Mutating an antibody Fv against a eukaryotic glutaredoxin domain-containing protein

Target sequence: MSTFFRRLFYTTTPAMSEAAKQKAQKLIDENAVMVFSKSYCPYCTATKTKLKGMGAKYNVLELDQIDDGSAIQDALEKITGQRSVPNIFIGQKHIGGNSDFQALDNSESLIKAAGAL

Starting Fv: VH: EVQLQESGPGLVKPGGSLSLSCAASGFNFNIRAMSWVRQTPERGLEWVAYIHHGGYTSYAPSTVKGRFTVSRDNAKNTLYLQMNSLTSEDTAVYYCAAGPPGNSAILAYWGQGTLVTVSS VL: DIQMTQSPASLSASVGDRVTITCRASENVFSALAWYQQKPGKSPKLLVYNADSLEEGVPSRFSGSGSGTDFSLTISSLQPEDFATYYCQHTFKSPATFGSGTKLEIK

In silico complex, binder last:
Amino acid sequence: MSTFFRRLFYTTTPAMSEAAKQKAQKLIDENAVMVFSKSYCPYCTATKTKLKGMGAKYNVLELDQIDDGSAIQDALEKITGQRSVPNIFIGQKHIGGNSDFQALDNSESLIKAAGAL
Amino acid sequence: EVQLQESGPGLVKPGGSLSLSCAASGFNFNIRAMSWVRQTPERGLEWVAYIHHGGYTSYAPSTVKGRFTVSRDNAKNTLYLQMNSLTSEDTAVYYCAAGPPGNSAILAYWGQGTLVTVSS
Amino acid sequence: DIQMTQSPASLSASVGDRVTITCRASENVFSALAWYQQKPGKSPKLLVYNADSLEEGVPSRFSGSGSGTDFSLTISSLQPEDFATYYCQHTFKSPATFGSGTKLEIK
């Protein structure tokens, strides 16, 4: 499965890479809380569950459900050093993954300061 | 080559204070969350403190919170742990540790450990 | 906090034996589980992450399995250098708590 499907994915062109970077940055800039996610990922579900339980306003992009998802994931790695999902931003600051978000004692204060509570 | 090196061992009386440091090299410290983990024969491995690459912190049970302060200096690639009001229950080997970006709880890198002894 | 219950606390086995140690989480951690090996006088070494992913450089005789609350580490053919204490850890949320360890003694 994995090796065969990776060989079917064509490489990202320079134009696709720049478009994906601009799209990722725009989502980060425009949303107080932004989660780059994959719909089947339990860590992504845990992040969304915590945000929902807090009553936070947040936006999600499901990378597995869009054609440019892999290009966006590549761009996020270039921006942050993180390829894994969830890739979480609060107030345009890179938080990291689910374990980083769950580790923050001050997550409610950060979300409130970003205007999403 | 990844290296994490804790400061040397310490002996302190109950109620005293001790500061630990951990020098990091061989990876991009600025994008990595860092942790302190301690170990005793009786309690095993215990996560103590976490510090996000942006400086946000978290502490294990309230018994260490308020007494321990984790900090970092990204310019020096150094992690710190300030320990105050120490008791005999704080006697342990202390490790600095790190995981990959986005999976900081998976501790792929460990220091050699440093012994802290709290004894009269 | 999520408690990690590890068993057995110790076991003795012979070189060549198949050994399985288990770890149970007090609530669902999905696949967010790591295994560490620690030899006397050394720091812990990551063996397995995300329940069944083998860390680079770890011998293929080690394998992890499980999901949800029940997890296992198996050594398919025990070697003399596998004498150590093994710890599980959930990596799901804070605090990322550890099991109490399993001391593996070679007969």
């Amino acid at each position: 499965m994995s090796t065969f499907f990776r060989r079917l994915f064509y490489t990202t062109t320079p134009a696709m890479s720049e478009a994906a970077k601009q799209k990722a940055q725009k989502l980060i800039d425009e949303n107080a809380v932004m989660v780059f996610s994959k719909s089947y990922c339990p860590y992504c579900t845990a992040t969304k569950t915590k945000l929902k339980g807090m009553g936070a306003k947040y936006n999600v992009l499901e990378l597995d459900q869009i054609d440019d998802g892999s290009a966006i994931q590549d761009a996020l790695e270039k921006i942050t050093g993180q390829r894994s999902v969830p890739n979480i931003f609060i107030g345009q600051k890179h938080i990291g993954g689910n374990s980083d978000f769950q580790a923050l004692d001050n997550s409610e204060s950060l979300i409130k300061a970003a205007g999403a509570l | 080559e990844v290296q994490l090196q804790e400061s040397g061992p310490g002996l302190v009386k109950p109620g005293g204070s001790l500061s630990l440091s951990c020098a990091a090299s061989g990876f991009n410290f600025n994008i990595r969350a860092m942790s302190w983990v301690r170990q005793t024969p009786e309690r095993g491995l215990e996560w103590v403190a976490y510090i996000h690459h942006g400086g946000y912190t978290s502490y294990a049970p309230s018994t260490v919170k308020g007494r321990f302060t984790v900090s970092r200096d990204n310019a020096k690639n150094t992690l710190y742990l300030q320990m105050n009001s120490l008791t005999s229950e704080d006697t342990a080997v202390y490790y600095c540790a790190a995981g990959p970006p986005g999976n900081s709880a998976i501790l792929a890198y460990w220091g050699q450990g440093t012994l802290v002894t709290v004894s009269s | 906090d999520i408690q990690m219950t590890q068993s057995p606390a110790s076991l003795s086995a012979s070189v060549g034996d198949r050994v399985t140690i288990t770890c149970r989480a007090s609530e669902n951690v999905f696949s967010a589980l790591a295994w560490y090996q620690q030899k006397p006088g050394k720091s812990p070494k990551l063996l397995v992450y995300n329940a069944d992913s083998l860390e680079e450089g770890v011998p293929s005789r080690f394998s992890g399995s499980g999901s949800g609350t029940d997890f296992s580490l198996t050594i398919s053919s025990l070697q003399p250098e596998d004498f150590a204490t093994y710890y599980c850890q959930h990596t799901f949320k804070s605090p990322a708590t550890f099991g109490s360890g399993t001391k593996l003694e070679i007969k």

The site on this glutaredoxin domain-containing protein included helical residues P42, Y43, A46, N98–D100, Q102, A103 and L110, the strand K93–G96, and loop residues G81, Q82 and L104–N106. VH CDR-H2 lay against the strand and the region around target L104, while CDR-H3 reached target G81, Q82, S99 and D100. VL covered target P42, Y43, A46, N98, Q102 and A103.

All structures and binding effects described here were computed, and none was measured. Numbering runs sequentially along each chain. Each trial was compared with the reference, the best design up to that point.

Trial 1. VH Y56T with VH A105S ranked far lower. No reliable pose emerged. In the reference, VH Y56 had rested on target L104 and L110, and VH A105 had only grazed target S99. Threonine offers less hydrophobic surface than tyrosine, but either mutation could have been responsible.

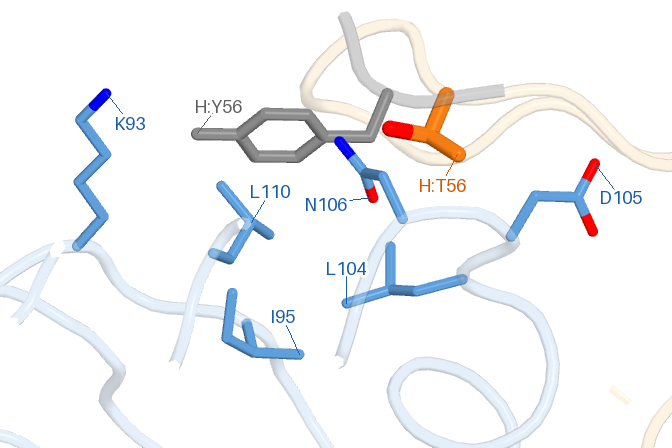
VH Y56T near target L104 and L110, with the old side chain gray, the new one orange and target residues blue. Each close-up shows one of several predicted models, with close polar atoms joined by dashes; the text counts only contacts that most of the models share.

Trial 2. VH H53W with VH S104G was predicted to strengthen binding, and the pair became the reference. Tryptophan kept the histidine's hydrogen bond to the target H94 backbone and traded the bond to its side chain for packing across target H94, I95, G96 and D100. Glycine gave up the serine's side-chain bonds but reached both target S99 and D100 through its backbone. VH N103 gained a bond to target S99. Broader coverage of the strand plausibly helped, though the mutations were not separated.

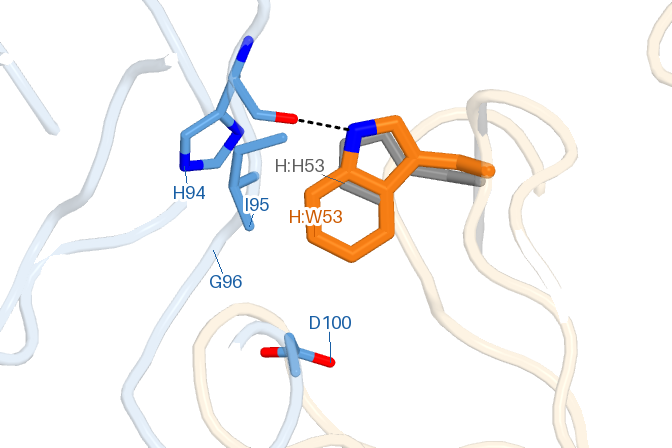
VH H53W beside target H94, I95, G96 and D100.

Trial 3. VH Y56V with VL F92I was predicted to be strongly deleterious. Valine still touched target L104 but no longer reached L110. Isoleucine retained the phenylalanine's contacts with target Y43, A46 and N98. Elsewhere, VL N50 gained packing on target Y43, but the VL A32 bond to Y43, the VH N103 bond to target S99 and VH W53 packing on target D100 disappeared. The smaller side chains may have shifted the whole fit.

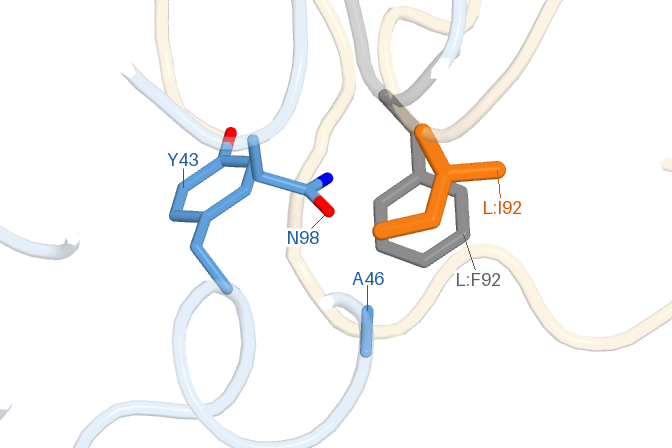
VL F92I beside target Y43, A46 and N98.

Trial 4. The combination of VH A33G and VH N103G was predicted to destabilize the complex severely. It could not be placed with confidence. VH A33 had made only slight contact with target D100, whereas VH N103 had hydrogen-bonded to target S99. Glycine cannot supply that side-chain bond, and the added flexibility may have loosened both loops.

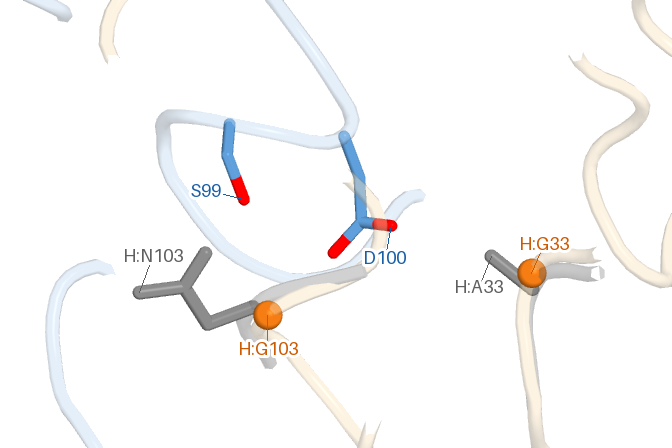
VH N103G and VH A33G near target S99 and D100.

Trial 5. VH Y56S with VH T57K was predicted to be roughly neutral and was not kept. Serine lost target L110, stayed against L104 and hydrogen-bonded to N106. Lysine formed a backbone-to-backbone bond with target D105, which threonine had only brushed. Bonds from VH H52 to the target H94 backbone and from VH S58 to target D105 were lost. Gains and losses may have cancelled, so tyrosine was dispensable in this pairing.

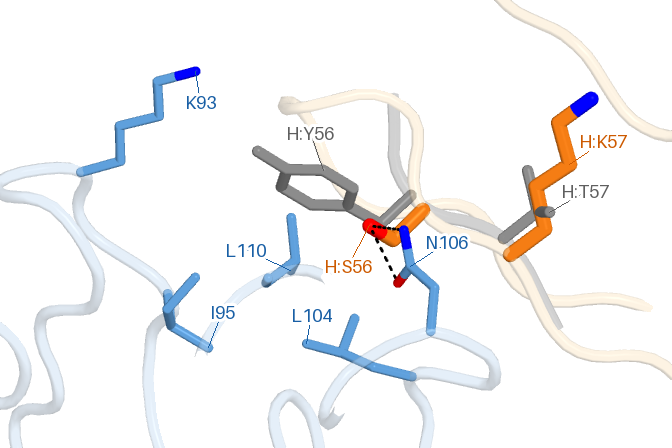
VH Y56S and VH T57K, shown with target L104, N106 and L110.

Trial 6. VH H52Q with VH Y56D ranked much lower. Glutamine kept the bond to the target I95 backbone, lost the one to H94, and packed on L104 instead of I95. Aspartate left target L104 but made a salt bridge with K93 and contacts with N106 and L110. VH Y59 and K65 engaged target D105, while VH W53 lost target D100 and VH G104 lost its bond to target S99. The new polar contacts, which carry a desolvation cost, apparently did not repay these losses.

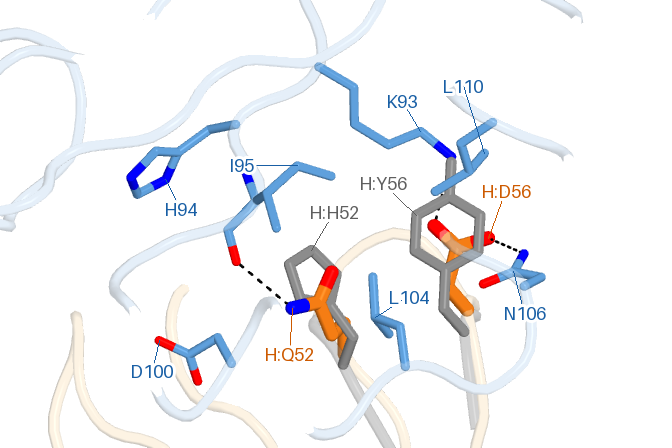
VH Y56D and VH H52Q among target K93, H94, I95, L104 and N106.

Trial 7. VH W53M alone was predicted to weaken binding. Methionine only skimmed target H94 and I95, losing the tryptophan's packing and its bond to the H94 backbone. This suggested that the strand favored a broad, flat ring bearing a hydrogen-bond donor over a flexible hydrophobic chain.

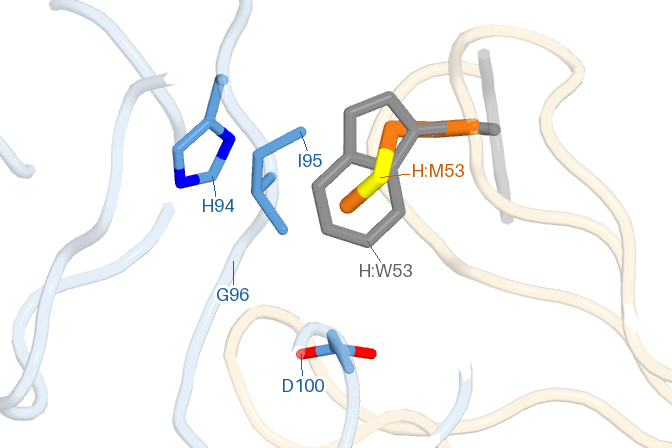
VH W53M beside target H94, I95, G96 and D100.

Trial 8. VL S31D with VL A32G was predicted to be beneficial, and both were carried forward. Aspartate hydrogen-bonded to target Y43, which serine had scarcely reached. Glycine lost the alanine's packing on that tyrosine but kept the backbone bond. VL F92 gained target P42, while VH W53 packing on target D100 and the VH S58 bond to target D105 were lost. A carboxylate is a good acceptor for a tyrosine hydroxyl, and removing the methyl group may have eased its approach.

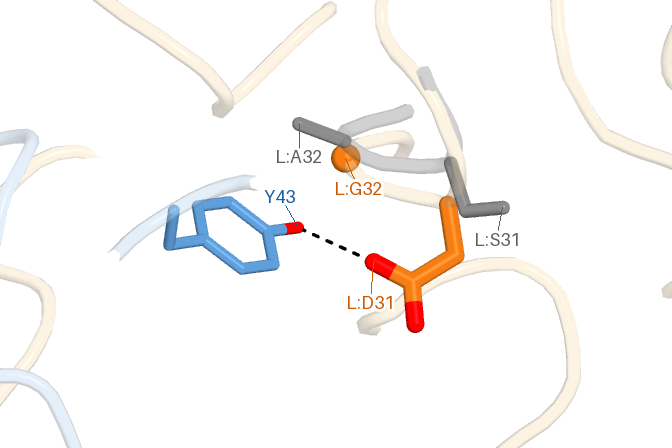
VL A32G and VL S31D around target Y43.

Trial 9. VH Y56I with VL F92N was predicted to be very harmful. The variant had no dependable pose. The mutations removed the VH ring lying on target L104 and L110 and the VL ring lying on target P42, Y43 and A46. Polar asparagine would be expected to cover the latter patch poorly, but its share of the harm was unknown.

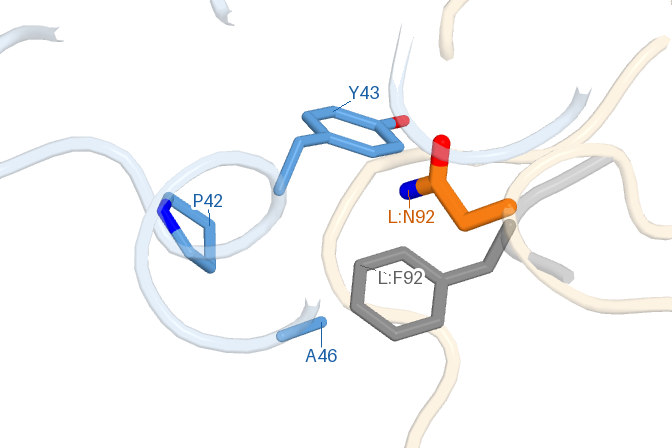
VL F92N laid onto the reference pose beside target P42, Y43 and A46.

Trial 10. With VH G102S and VL F30L, the design ranked far below the reference. Its placement was uncertain. VH G102 had sat lightly among target Q82, S84, G97, N98 and D100, and VL F30 had packed on target P42. Serine may have crowded the first site, or leucine may have fitted the proline less well than an aromatic face.

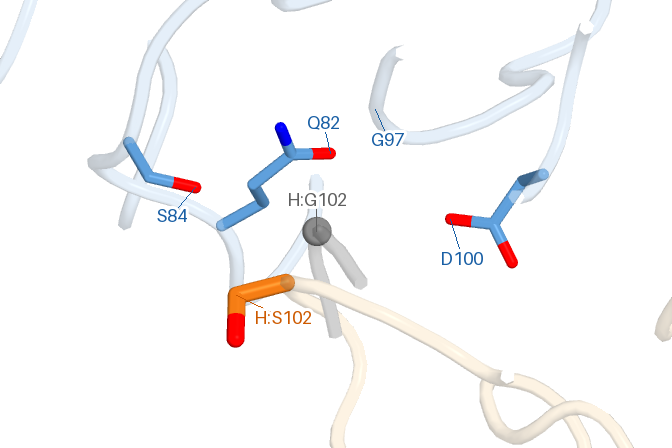
VH G102S among target Q82, S84, G97 and D100.

Trial 11. VH G102S with VL G32L was predicted to weaken binding greatly. Again no trustworthy pose was found. Both mutations added side chains where backbone had approached the target, at VH 102 near target G97 and at VL 32 against target Y43. Crowding at either position was plausible.

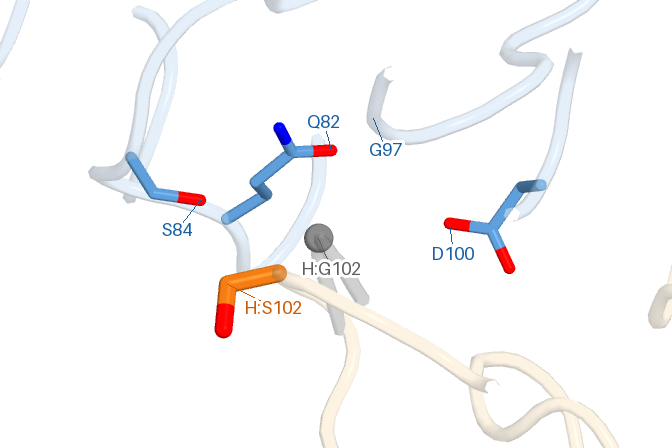
VH G102S superposed on the reference pose, with target Q82, S84, G97 and D100.

Trial 12. VH W53Y with VH G104S was predicted to destabilize the complex markedly. Tyrosine bonded to both the backbone and side chain of target H94, but its packing no longer extended to I95 and G96. The restored serine kept the backbone bond to target S99 and bonded to D100 through its side chain instead. VH S58 regained target D105. As with methionine, reduced coverage of the strand may have mattered, although the serine could also have contributed.

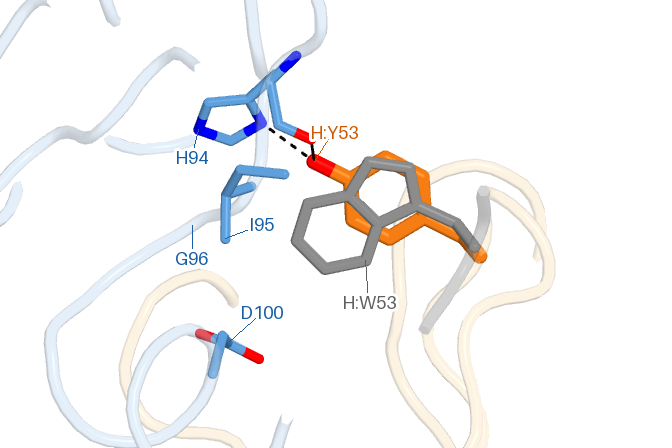
VH W53Y beside target H94, I95, G96 and D100.

Trial 13. VH Y56D with VH N103I was predicted to be highly deleterious. No convincing complex was modelled. Aspartate put a charge where tyrosine had covered target L104 and L110, and isoleucine could not reproduce the asparagine's hydrogen bond to target S99. Either mismatch might have explained the result.

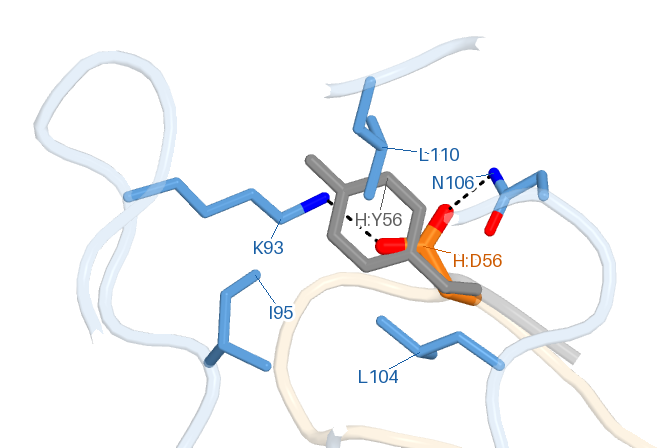
VH Y56D near target K93, L104, N106 and L110.

Trial 14. On its own, VH G102V ranked far lower. That single change left the pose unresolved. Although glycine had made only faint contacts with target Q82, S84, G97, N98 and D100, it seemed to be needed for lack of space or for the loop's backbone shape. Both explanations also fitted the serine variants.

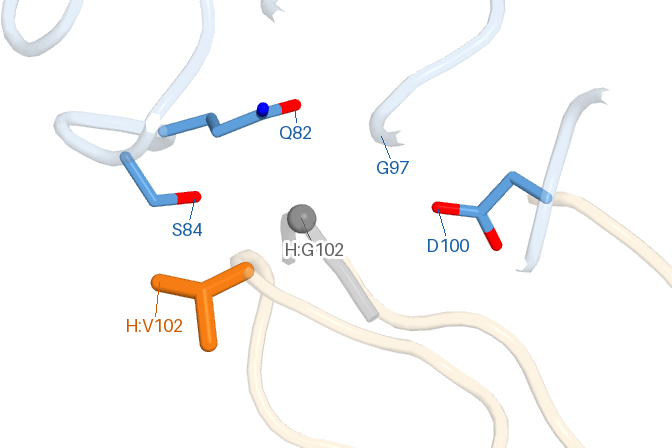
VH G102V among target Q82, S84, G97 and D100.

Trial 15. VL D31L was predicted to be harmful. Leucine lost the hydrogen bond to target Y43 and hardly contacted it. VL F92 also lost target P42, although VH S58 recovered its bond to target D105. This isolated change supported a role for a polar partner beside the tyrosine.

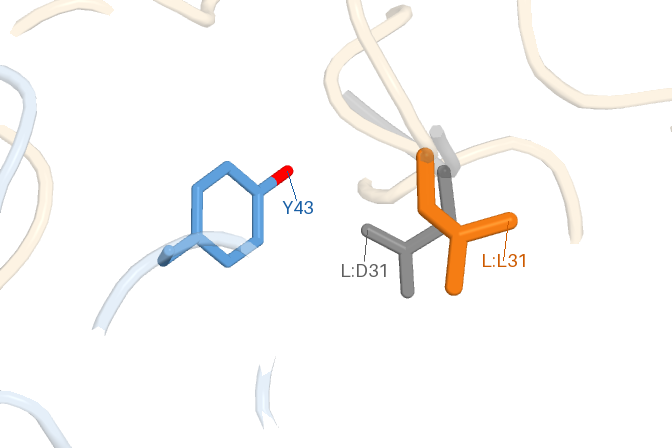
VL D31L beside target Y43.

Trial 16. Together, VH G102F and VL G32L were predicted to weaken binding severely. The Fv found no well-defined position. Phenylalanine replaced the glycine near target Q82 and G97, and leucine replaced the one bonded to target Y43. The valine result suggested that bulk at VH 102 could suffice, leaving the leucine's own effect unsettled.

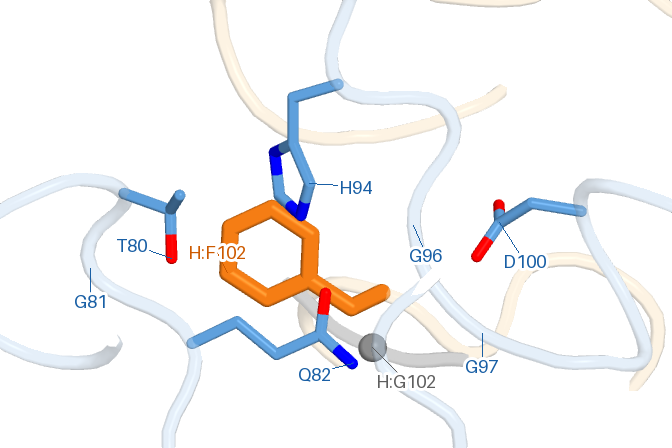
VH G102F shown with target G81, Q82, G96, G97 and D100.

Trial 17. VL K93N was predicted to stabilize the complex and became the reference. Asparagine packed on target Q102 just as lysine had, so the contacts did not explain the gain.

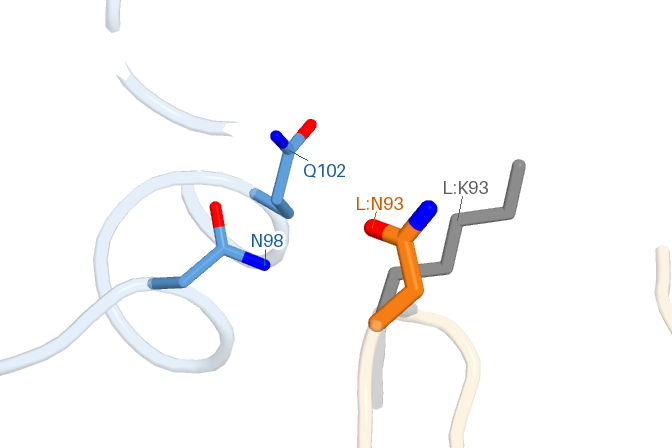
VL K93N near target N98 and Q102.

The best design carried VH H53W and S104G with VL S31D, A32G and K93N. It ranked far higher than the start, and its interface was predicted with confidence.

Final Fv: VH: EVQLQESGPGLVKPGGSLSLSCAASGFNFNIRAMSWVRQTPERGLEWVAYIHWGGYTSYAPSTVKGRFTVSRDNAKNTLYLQMNSLTSEDTAVYYCAAGPPGNGAILAYWGQGTLVTVSS VL: DIQMTQSPASLSASVGDRVTITCRASENVFDGLAWYQQKPGKSPKLLVYNADSLEEGVPSRFSGSGSGTDFSLTISSLQPEDFATYYCQHTFNSPATFGSGTKLEIK

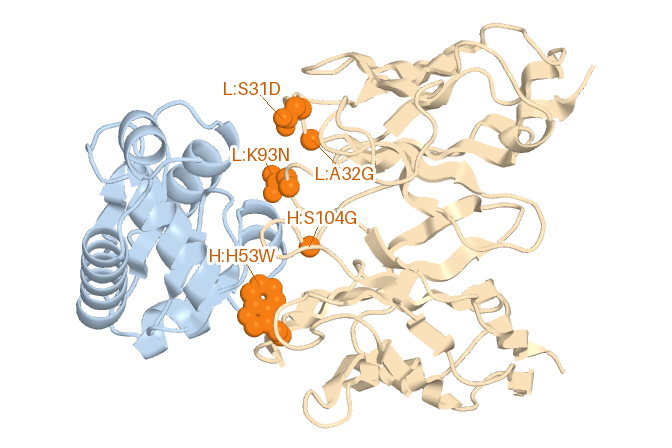
The final complex, with the target pale blue, the Fv pale orange and side chains that differ from the start as orange spheres.

The predictions favored tryptophan at VH 53 to cover target H94–G96, with VH H52 bonding to the strand's backbone. They favored a compact CDR-H3, with glycine at VH 102, asparagine at VH 103 bonding to target S99, and glycine at VH 104 presenting its backbone to S99 and D100. Around target P42 and Y43, the preferred arrangement was an acceptor such as aspartate at VL 31, a small residue at VL 32, and aromatic rings at VL 30 and 92, though those rings were never tested singly. Asparagine was preferred to lysine at VL 93. Tyrosine remained a sound choice at VH 56 against target L104 and L110, with serine tolerated alongside VH T57K.

The clearest things to avoid were a side chain at VH 102, a smaller replacement for VH W53, and a hydrophobic residue in place of VL D31. New hydrogen bonds or salt bridges did not by themselves improve predicted binding when existing contacts were lost.